Antibody Fv design against an FCD domain-containing protein

The site on this FCD domain-containing protein posed a problem of mixed chemistry. Its largely helical surface set acidic and basic side chains among small nonpolar patches, so a binder had to cover the hydrocarbon while accommodating charges of both signs. All structures and binding outcomes here were predicted from modelled interfaces, and none was measured.

Target sequence: MNAQAMLGVIHAQELLMVSLIRAMPPDDRRKVADEFQQQVELAEAPHLSSGHDREVADAFRAHIRKLSILLASLS

Starting Fv: VH: QVQLVQSGGGLVKPGGSLRLSCAASGFTFDFYFYSWIRQAPGKGLEWVSDIDGDGSRTEYADFVKGRLTISRDNVKNSMYLHMNSLRVEDTAVYYCARWLVRDFVWGQGTLVTVSA VL: EIVMTQSPGTLSLSPGETATLSCRASQMGIYSLMAWYQQRRGQAPRLLIYGPSNRATDTPDRFRGSGSGTDFILTISRLEPEDFAVYYCQYISDTLQTFGQGTKLEIK

Here is the predicted structure of the unmutated complex.
């Protein structure tokens, strides 16, 4: 699967995530946001960065930023 | 206790340089996103720059590009705002802040005065 | 370019009254967030509301945020003396942040 196809997969999964979160009661949305924050705090560097690719680690952090904004805005 | 402690402000002449420091305590620096925000006397808040805690990404407001550089030192749990070619208009209180999802923490502010 | 426009510039009210502060973003996307801050004279800004309606830690329940799309409202019920301060709205995205020009809430 090439990079353009992967972007398509990511966008489709984002639509599903938004739909799931918006279908939740507000208390559940806040729990998801809090759990995501805890999981990010538990992950030091992505386990992927331990062996290989700074591009992968950088992309992971950039997307964590986008997801952090998304979850804060929906919760 | 989660805190951001700022230092490094002061008086400088136009064209001068200064380095502001923001030191984190009570949490792991790498996991958060960091911002510098400033406020000129009697004026509103103005975003200056962002850095991700792992250093993977930096962003700057257009009015400061080329003159101000953000950096970090994860061993010292600190970030820095390197200020060069300072102008009188850069006189402000500078705040550092961190955030992740719903968690926002601000430093106490550091005054920079640029005056002939 | 993202612009956050606050109104009114100044709002003069008495303790016990209800304040209504407005903020309009020139655009909002799925990966953008708005927030409200309070700044009392001589103090650092303090986060009150993030997203359109979520109170930050230690924000009293008399502070309520609302809005959708690009139009946002901060409502402060039963004004206390310490609520007379400047209020800023903020836009955050993955590439930039910007602030509104502020609304000064002053005692009549």
């Amino acid at each position: 699967m090439n990079a353009q196809a992967m972007l398509g997969v990511i966008h489709a999964q984002e639509l599903l995530m938004v739909s799931l979160i918006r279908a939740m009661p507000p208390d559940d949305r806040r729990k998801v946001a809090d759990e995501f924050q805890q999981q990010v705090e538990l992950a030091e560097a992505p386990h992927l960065s331990s062996g290989h690719d700074r591009e992968v680690a950088d992309a992971f952090r950039a997307h964590i930023r986008k997801l952090s904004i998304l979850l804060a805005s929906l919760s | 206790q989660v805190q951001l402690v700022q230092s490094g402000g002061g008086l400088v002449k136009p064209g001068g340089s200064l380095r502001l420091s923001c030191a984190a305590s009570g949490f792991t620096f790498d996991f958060y996103f960091y911002s510098w925000i400033r406020q000129a006397p009697g004026k509103g808040l103005e975003w200056v720059s962002d850095i991700d805690g792992d250093g993977s990404r930096t962003e700057y407001a257009d009015f400061v590009k080329g003159r101000l550089t953000i950096s970090r030192d994860n061993v010292k749990n600190s970030m820095y705002l390197h200020m060069n070619s300072l102008r009188v208009e850069d006189t402000a209180v500078y705040y550092c802040a961190r955030w992740l999802v719903r968690d926002f923490v601000w430093g106490q502010g550091t005054l920079v005065t640029v005056s002939a | 370019e993202i612009v956050m426009t606050q109104s009114p510039g100044t709002l003069s009210l008495s303790p016990g009254e209800t304040a209504t502060l407005s903020c309009r973003a020139s655009q909002m996307g799925i990966y953008s967030l708005m927030a409200w801050y309070q700044q009392r004279r001589g103090q650092a800004p303090r986060l009150l509301i993030y997203g359109p309606s979520n109170r930050a830690t230690d924000t009293p329940d008399r502070f309520r945020g609302s809005g959708s799309g690009t139009d946002f409202i901060l409502t402060i019920s039963r004004l206390e003396p310490e609520d007379f301060a400047v209020y800023y709205c903020q836009y955050i995205s993955d590439t930039l942040q910007t602030f509104g020009q502020g609304t000064k809430l002053e005692i009549k």

Binder residues are marked HC (heavy chain) or LC (light chain), and unmarked residues belong to the target. Numbering is sequential along each chain. The starting Fv served as the first lead.

Trial 1. HC R57L and V101Y with LC Y31W and L33Y versus the starting Fv: stronger predicted binding. HC Leu57 removed a positive charge from beside Arg65, plausibly relieving repulsion. In CDR-H3, HC Tyr101 kept valine's contacts with Ala33 and Gln37, exchanged Phe36 and Ser68 for Ala72, and hydrogen-bonded to Asp34. In CDR-L1, LC Trp31 still covered Glu14, Lys66 and Leu70, though without the hydrogen bond to Glu14, while LC Tyr33 reached Ile69. The pose shifted, and no single substitution could be credited. All four were carried forward.

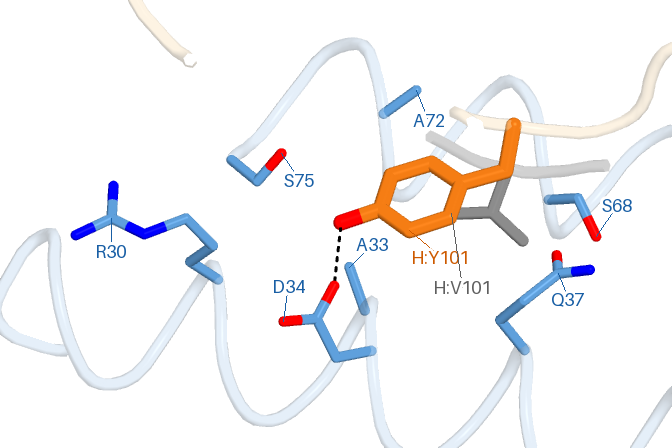
HC V101Y near Ala33, Asp34, Gln37 and Ala72, with the old side chain gray, the new one orange and target residues blue. Dashes in these pictures mark polar contacts in a single prediction; only those that persist from model to model count as bonds in the text.

Trial 2. When HC G53W and LC G29S were introduced into the current lead, predicted binding weakened. The CDR-H2 tryptophan lay against Val40, Glu44, Arg61 and Ile64, where glycine had only grazed Arg65. However, the Fv moved, and HC Phe31 lost its Arg61 contact and backbone hydrogen bond to Arg65. The added bulk may have displaced better interactions than it supplied. LC residue 29 stayed at the fringe of Ser73.

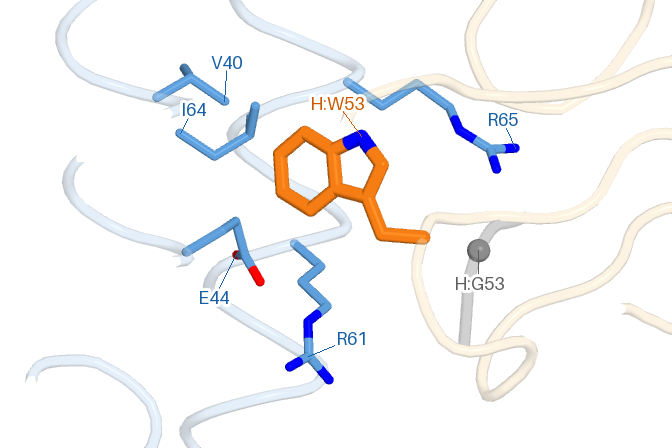
HC G53W with Val40, Glu44, Arg61, Ile64 and Arg65.

Trial 3. For HC F31Y with LC G29D, the predicted outcome was a loss of affinity. HC Phe31, in CDR-H1, had occupied a largely nonpolar patch formed by Val40, Ala43, Phe60, Arg61 and Ile64. Tyrosine lay against Glu44 and Ala45 instead, perhaps because its hydroxyl was costly to bury. LC Asp29, like glycine, hardly reached Ser73.

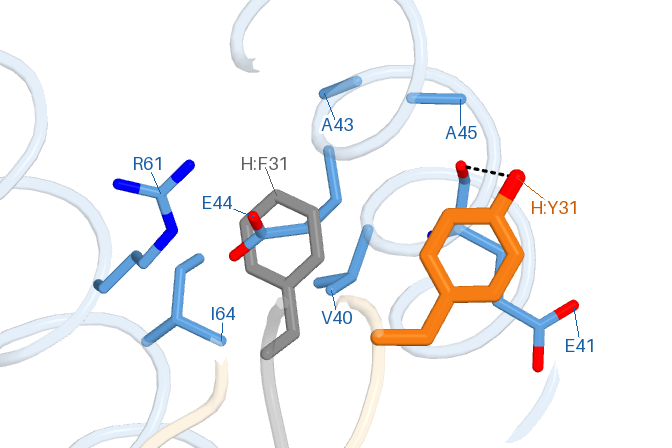
HC F31Y with Val40, Ala43, Glu44, Ala45 and Ile64.

Trial 4. The computed outcome of HC D52L and W99F with LC Y33L was a loss of target engagement. HC Leu52 rested on Arg61 but could not replace the aspartate's salt bridge to Arg65, which paired with HC Asp50 instead. The smaller HC Phe99 and LC Leu33 both let go of Ile69. Either the missing charge or the reduced nonpolar cover could have contributed.

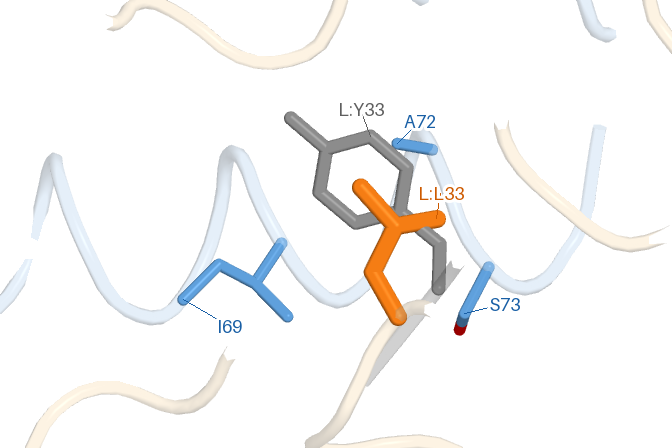
LC Y33L beside Ile69, Ala72 and Ser73.

Trial 5. HC F33W, Y101V and R102T with LC W31F versus the current lead: far weaker predicted binding. The variant could not be placed reliably, so its contacts were unknown. In the lead, Asp34 had accepted a hydrogen bond from HC Tyr101 and formed a salt bridge with HC Arg102. Removing both partners was a plausible cost, although the rings facing Arg65 and Leu70 changed too.

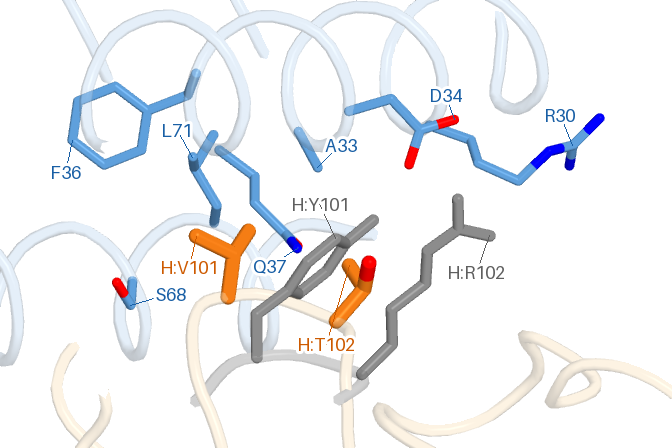
HC Y101V and R102T near Arg30, Ala33, Asp34 and Gln37.

Trial 6. When HC Y32K and D52E were introduced with LC Y33L and N54E, modelled binding was greatly weakened. No dependable pose emerged. The substitutions lengthened the acid paired with Arg65, removed the ring over Ile69 and Ala72, replaced the amide bonded to Arg30, and added a charge at the lightly engaged HC position 32. Their effects could not be separated.

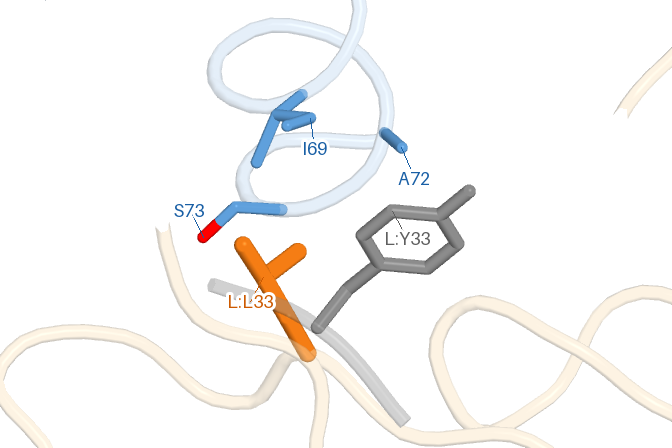
LC Y33L, laid onto the earlier design's pose, beside Ile69, Ala72 and Ser73.

Trial 7. For HC Y101E with LC G29T, the prediction was lower affinity. HC Glu101 touched Ala33 and Ser68 but gave up the tyrosine's contacts with Asp34, Gln37 and Ala72. A carboxylate probably suited the neighbourhood of Asp34 less well than a ring bearing a hydrogen-bond donor. LC Thr29 remained marginal, near Ser73.

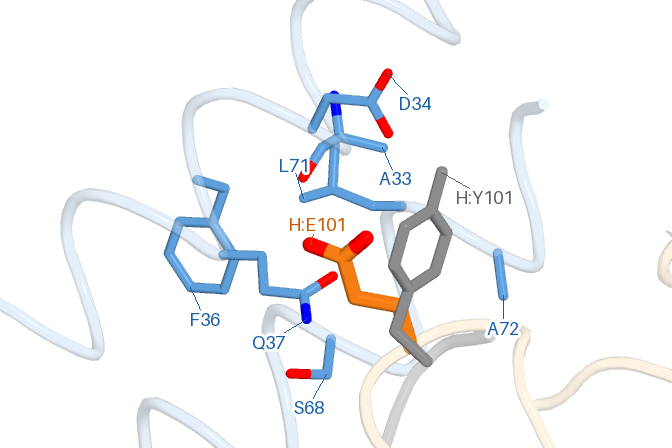
HC Y101E with Ala33, Asp34, Gln37, Ser68 and Ala72.

Trial 8. The outcome of HC W99F and R102Y with LC S32G and Y33M was a large loss in predicted engagement. The new binding geometry was uncertain. In the lead, HC Arg102 had paired with Asp34, HC Trp99 and LC Tyr33 had shared Ile69, and LC Ser32 had made a backbone hydrogen bond with Ser73. Tyrosine could not preserve the ion pair, and glycine may have loosened CDR-L1.

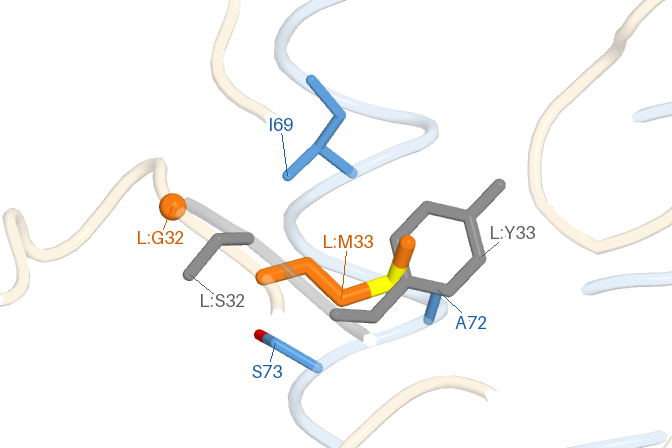
LC Y33M and S32G beside Ile69, Ala72 and Ser73.

Trial 9. HC D30Q, D54P and L57Q with LC S93G versus the current lead: much weaker computed binding. The old contacts explained little, and no trustworthy new pose was available. HC Asp30 had made a backbone hydrogen bond with Arg65, HC Asp54 had sat near the like-charged Asp58, and the other two were scarcely engaged. Proline might have distorted CDR-H2.

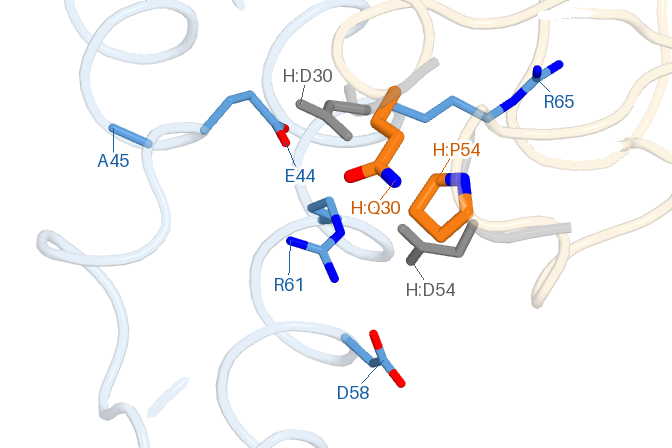
HC D30Q and D54P with Glu44, Asp58, Arg61 and Arg65.

Trial 10. When LC W31Y and Y33L restored the starting light chain, predicted binding weakened. LC Trp31 had covered Glu14, Lys66 and Leu70, and LC Tyr33 had covered Ile69 and Ala72. Their replacements could not be positioned with confidence. The reversal indicated that the larger pair benefited the current lead, without showing which member mattered more.

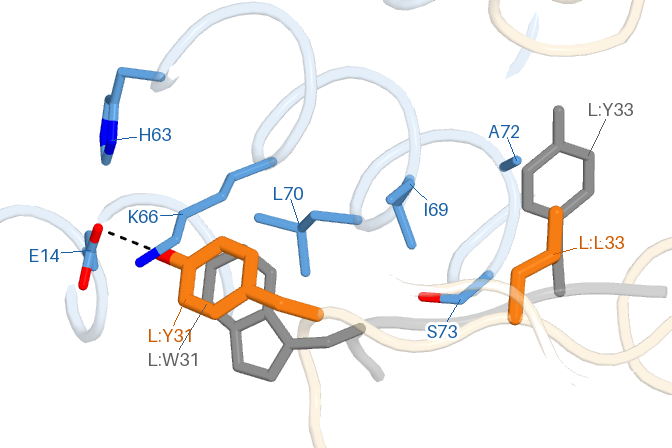
LC W31Y and Y33L with Glu14, Lys66, Ile69, Leu70 and Ala72.

Trial 11. For HC F33W with LC Y33L, the expected result was a loss of affinity. HC Trp33 lay against Arg65 as phenylalanine had, whereas LC Leu33 kept Ala72 but lost Ile69. Leucine's shorter reach was a possible cause, though HC Phe31 also lost its contacts with Arg61 and Arg65.

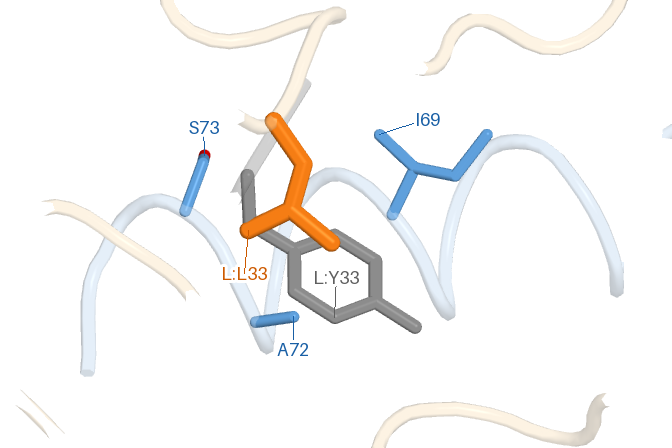
LC Y33L with Ile69, Ala72 and Ser73.

Trial 12. The modelled outcome of HC L57Y, R102K and D103H with LC W31K was poorer engagement. No pose was reliable. HC Leu57 had lacked a steady partner, HC Lys102 retained the charge that had paired with Asp34, and HC His103 removed an acid near Glu41. LC Lys31 seemed a likelier liability, since it replaced a broad ring beside Lys66 and Leu70 with a flexible cation.

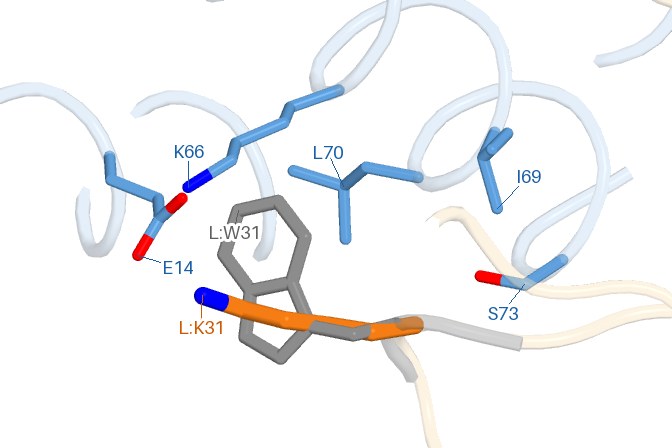
LC W31K near Glu14, Lys66, Ile69 and Leu70.

Trial 13. LC W31R and N54Q versus the current lead: far weaker predicted binding. The variant's placement was unresolved. LC Arg31 might have paired with Glu14, but it risked repelling Lys66 and covering Leu70 poorly. In CDR-L2, the longer LC Gln54 may also have disrupted the hydrogen bond that asparagine had made to Arg30.

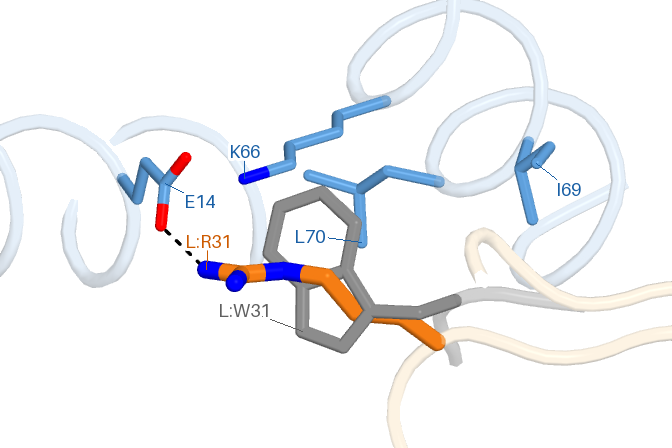
LC W31R near Glu14, Lys66, Ile69 and Leu70.

Trial 14. When HC F29S, F33W and L100I were introduced, predicted binding improved. HC Ile100 lay against Gln37, whereas leucine had contacted Arg65 and Ser68. HC Trp33 kept a ring on Arg65, and HC residue 29 had no steady contact before or after. Nearby, HC Asp52 switched its salt bridge to Arg61, HC Asp50 took over Arg65, and HC Tyr32 hydrogen-bonded to Glu41. This pairing may have helped, although the HC Asp50 bridge had also appeared in losing variants, as had HC F33W. All three substitutions entered the current lead.

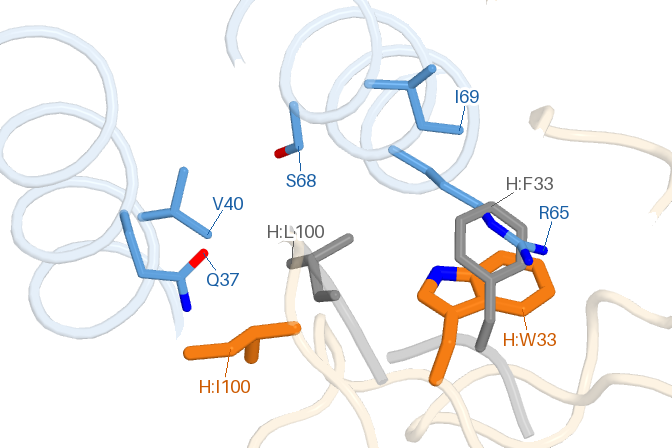
HC L100I and F33W with Gln37, Val40, Arg65 and Ser68.

Trial 15. For HC W99F with LC G29D, the predicted outcome was a gain of affinity. The contacts did not explain it: HC Phe99 gave up the tryptophan's contact with Arg65, and LC Asp29 only brushed Ser73, as glycine had. Each had appeared in a losing combination earlier, a reminder that a group's result need not apply to every member. Both were carried forward.

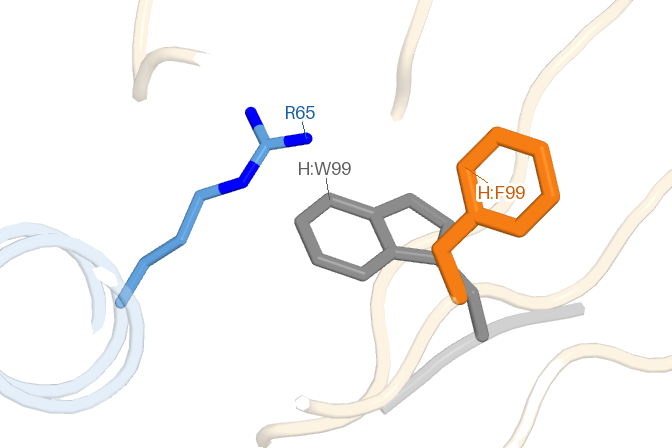
HC W99F beside Arg65.

Trial 16. The outcome of HC Y32W, S56Y and Y101H with LC D29G was a loss in computed engagement. HC Trp32 kept the hydrogen bond to Glu41 and added contacts with Gln37 and Val40. However, HC Tyr56 rested on Arg54 without serine's hydrogen bond, HC His101 exchanged Asp34 and Ala72 for Gln37, and HC Phe31 lost Ile64. These losses may have outweighed the added packing. LC Gly29 remained peripheral.

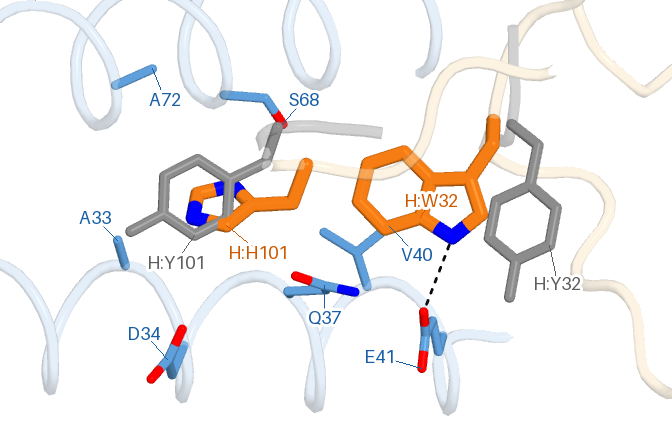
HC Y101H and Y32W with Ala33, Asp34, Gln37, Val40 and Glu41.

Trial 17. HC F27R and S56N versus the current lead: about equivalent in predicted binding. HC Arg27 only skimmed Glu41, against which phenylalanine had rested, and formed no salt bridge. HC Asn56 hydrogen-bonded to Asp58 in place of serine's bond to Arg54, possibly an even exchange. Neither substitution was kept.

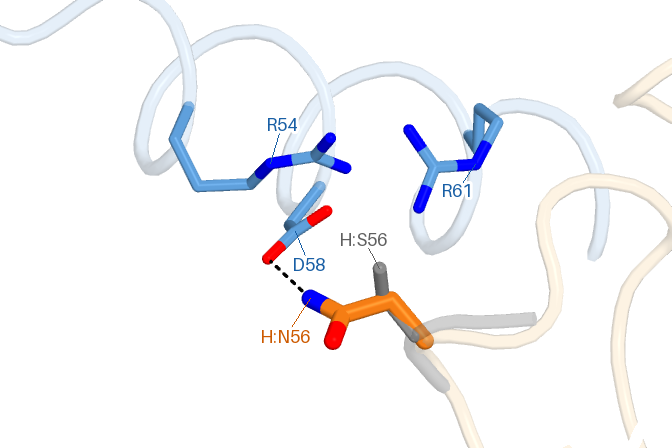
HC S56N with Arg54, Asp58 and Arg61.

The best design was the lead from trial 15, which was predicted to bind far better than the start and had a confidently modelled interface. It carried HC F29S, F33W, R57L, W99F, L100I and V101Y, with LC G29D, Y31W and L33Y.

Final Fv: VH: QVQLVQSGGGLVKPGGSLRLSCAASGFTSDFYWYSWIRQAPGKGLEWVSDIDGDGSLTEYADFVKGRLTISRDNVKNSMYLHMNSLRVEDTAVYYCARFIYRDFVWGQGTLVTVSA VL: EIVMTQSPGTLSLSPGETATLSCRASQMDIWSYMAWYQQRRGQAPRLLIYGPSNRATDTPDRFRGSGSGTDFILTISRLEPEDFAVYYCQYISDTLQTFGQGTKLEIK

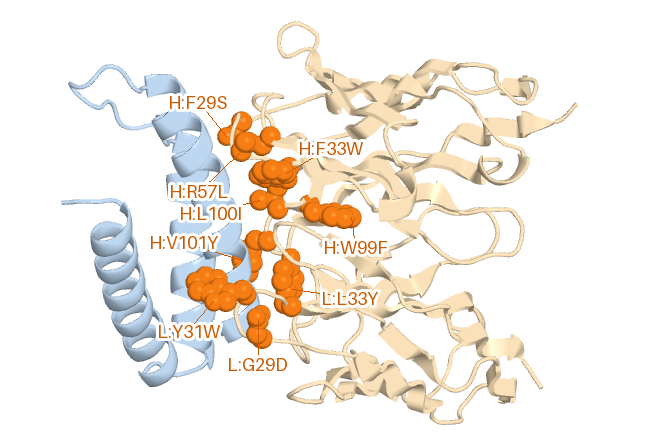
The whole final complex, with the target pale blue, the binder pale orange and side chains that differ from the start as orange spheres.

Because substitutions always came in groups, preferences at single positions remained inferences. The predictions favored aromatic cover of the nonpolar patches: HC Phe31 against Val40, Phe60 and Ile64, HC Tyr101 across Ala33, Asp34 and Ala72, LC Trp31 over Lys66 and Leu70, and LC Tyr33 over Ile69 and Ala72. Around these they favored complementary charges, with HC Asp50 at Arg65, HC Asp52 and HC Asp54 at Arg61, and HC Arg102 at Asp34. A ring at HC 33 lay on Arg65, a neutral leucine replaced the cation at HC 57, and HC Tyr32, HC Ser56 and LC Asn54 supplied hydrogen bonds.

The predictions disfavored combinations that put a cation or smaller ring at LC 31, a nonaromatic side chain at LC 33, a hydroxyl on the ring at HC 31 or a bulky residue at HC 53, as well as those that stripped Asp34 of its partners at HC 101 and HC 102.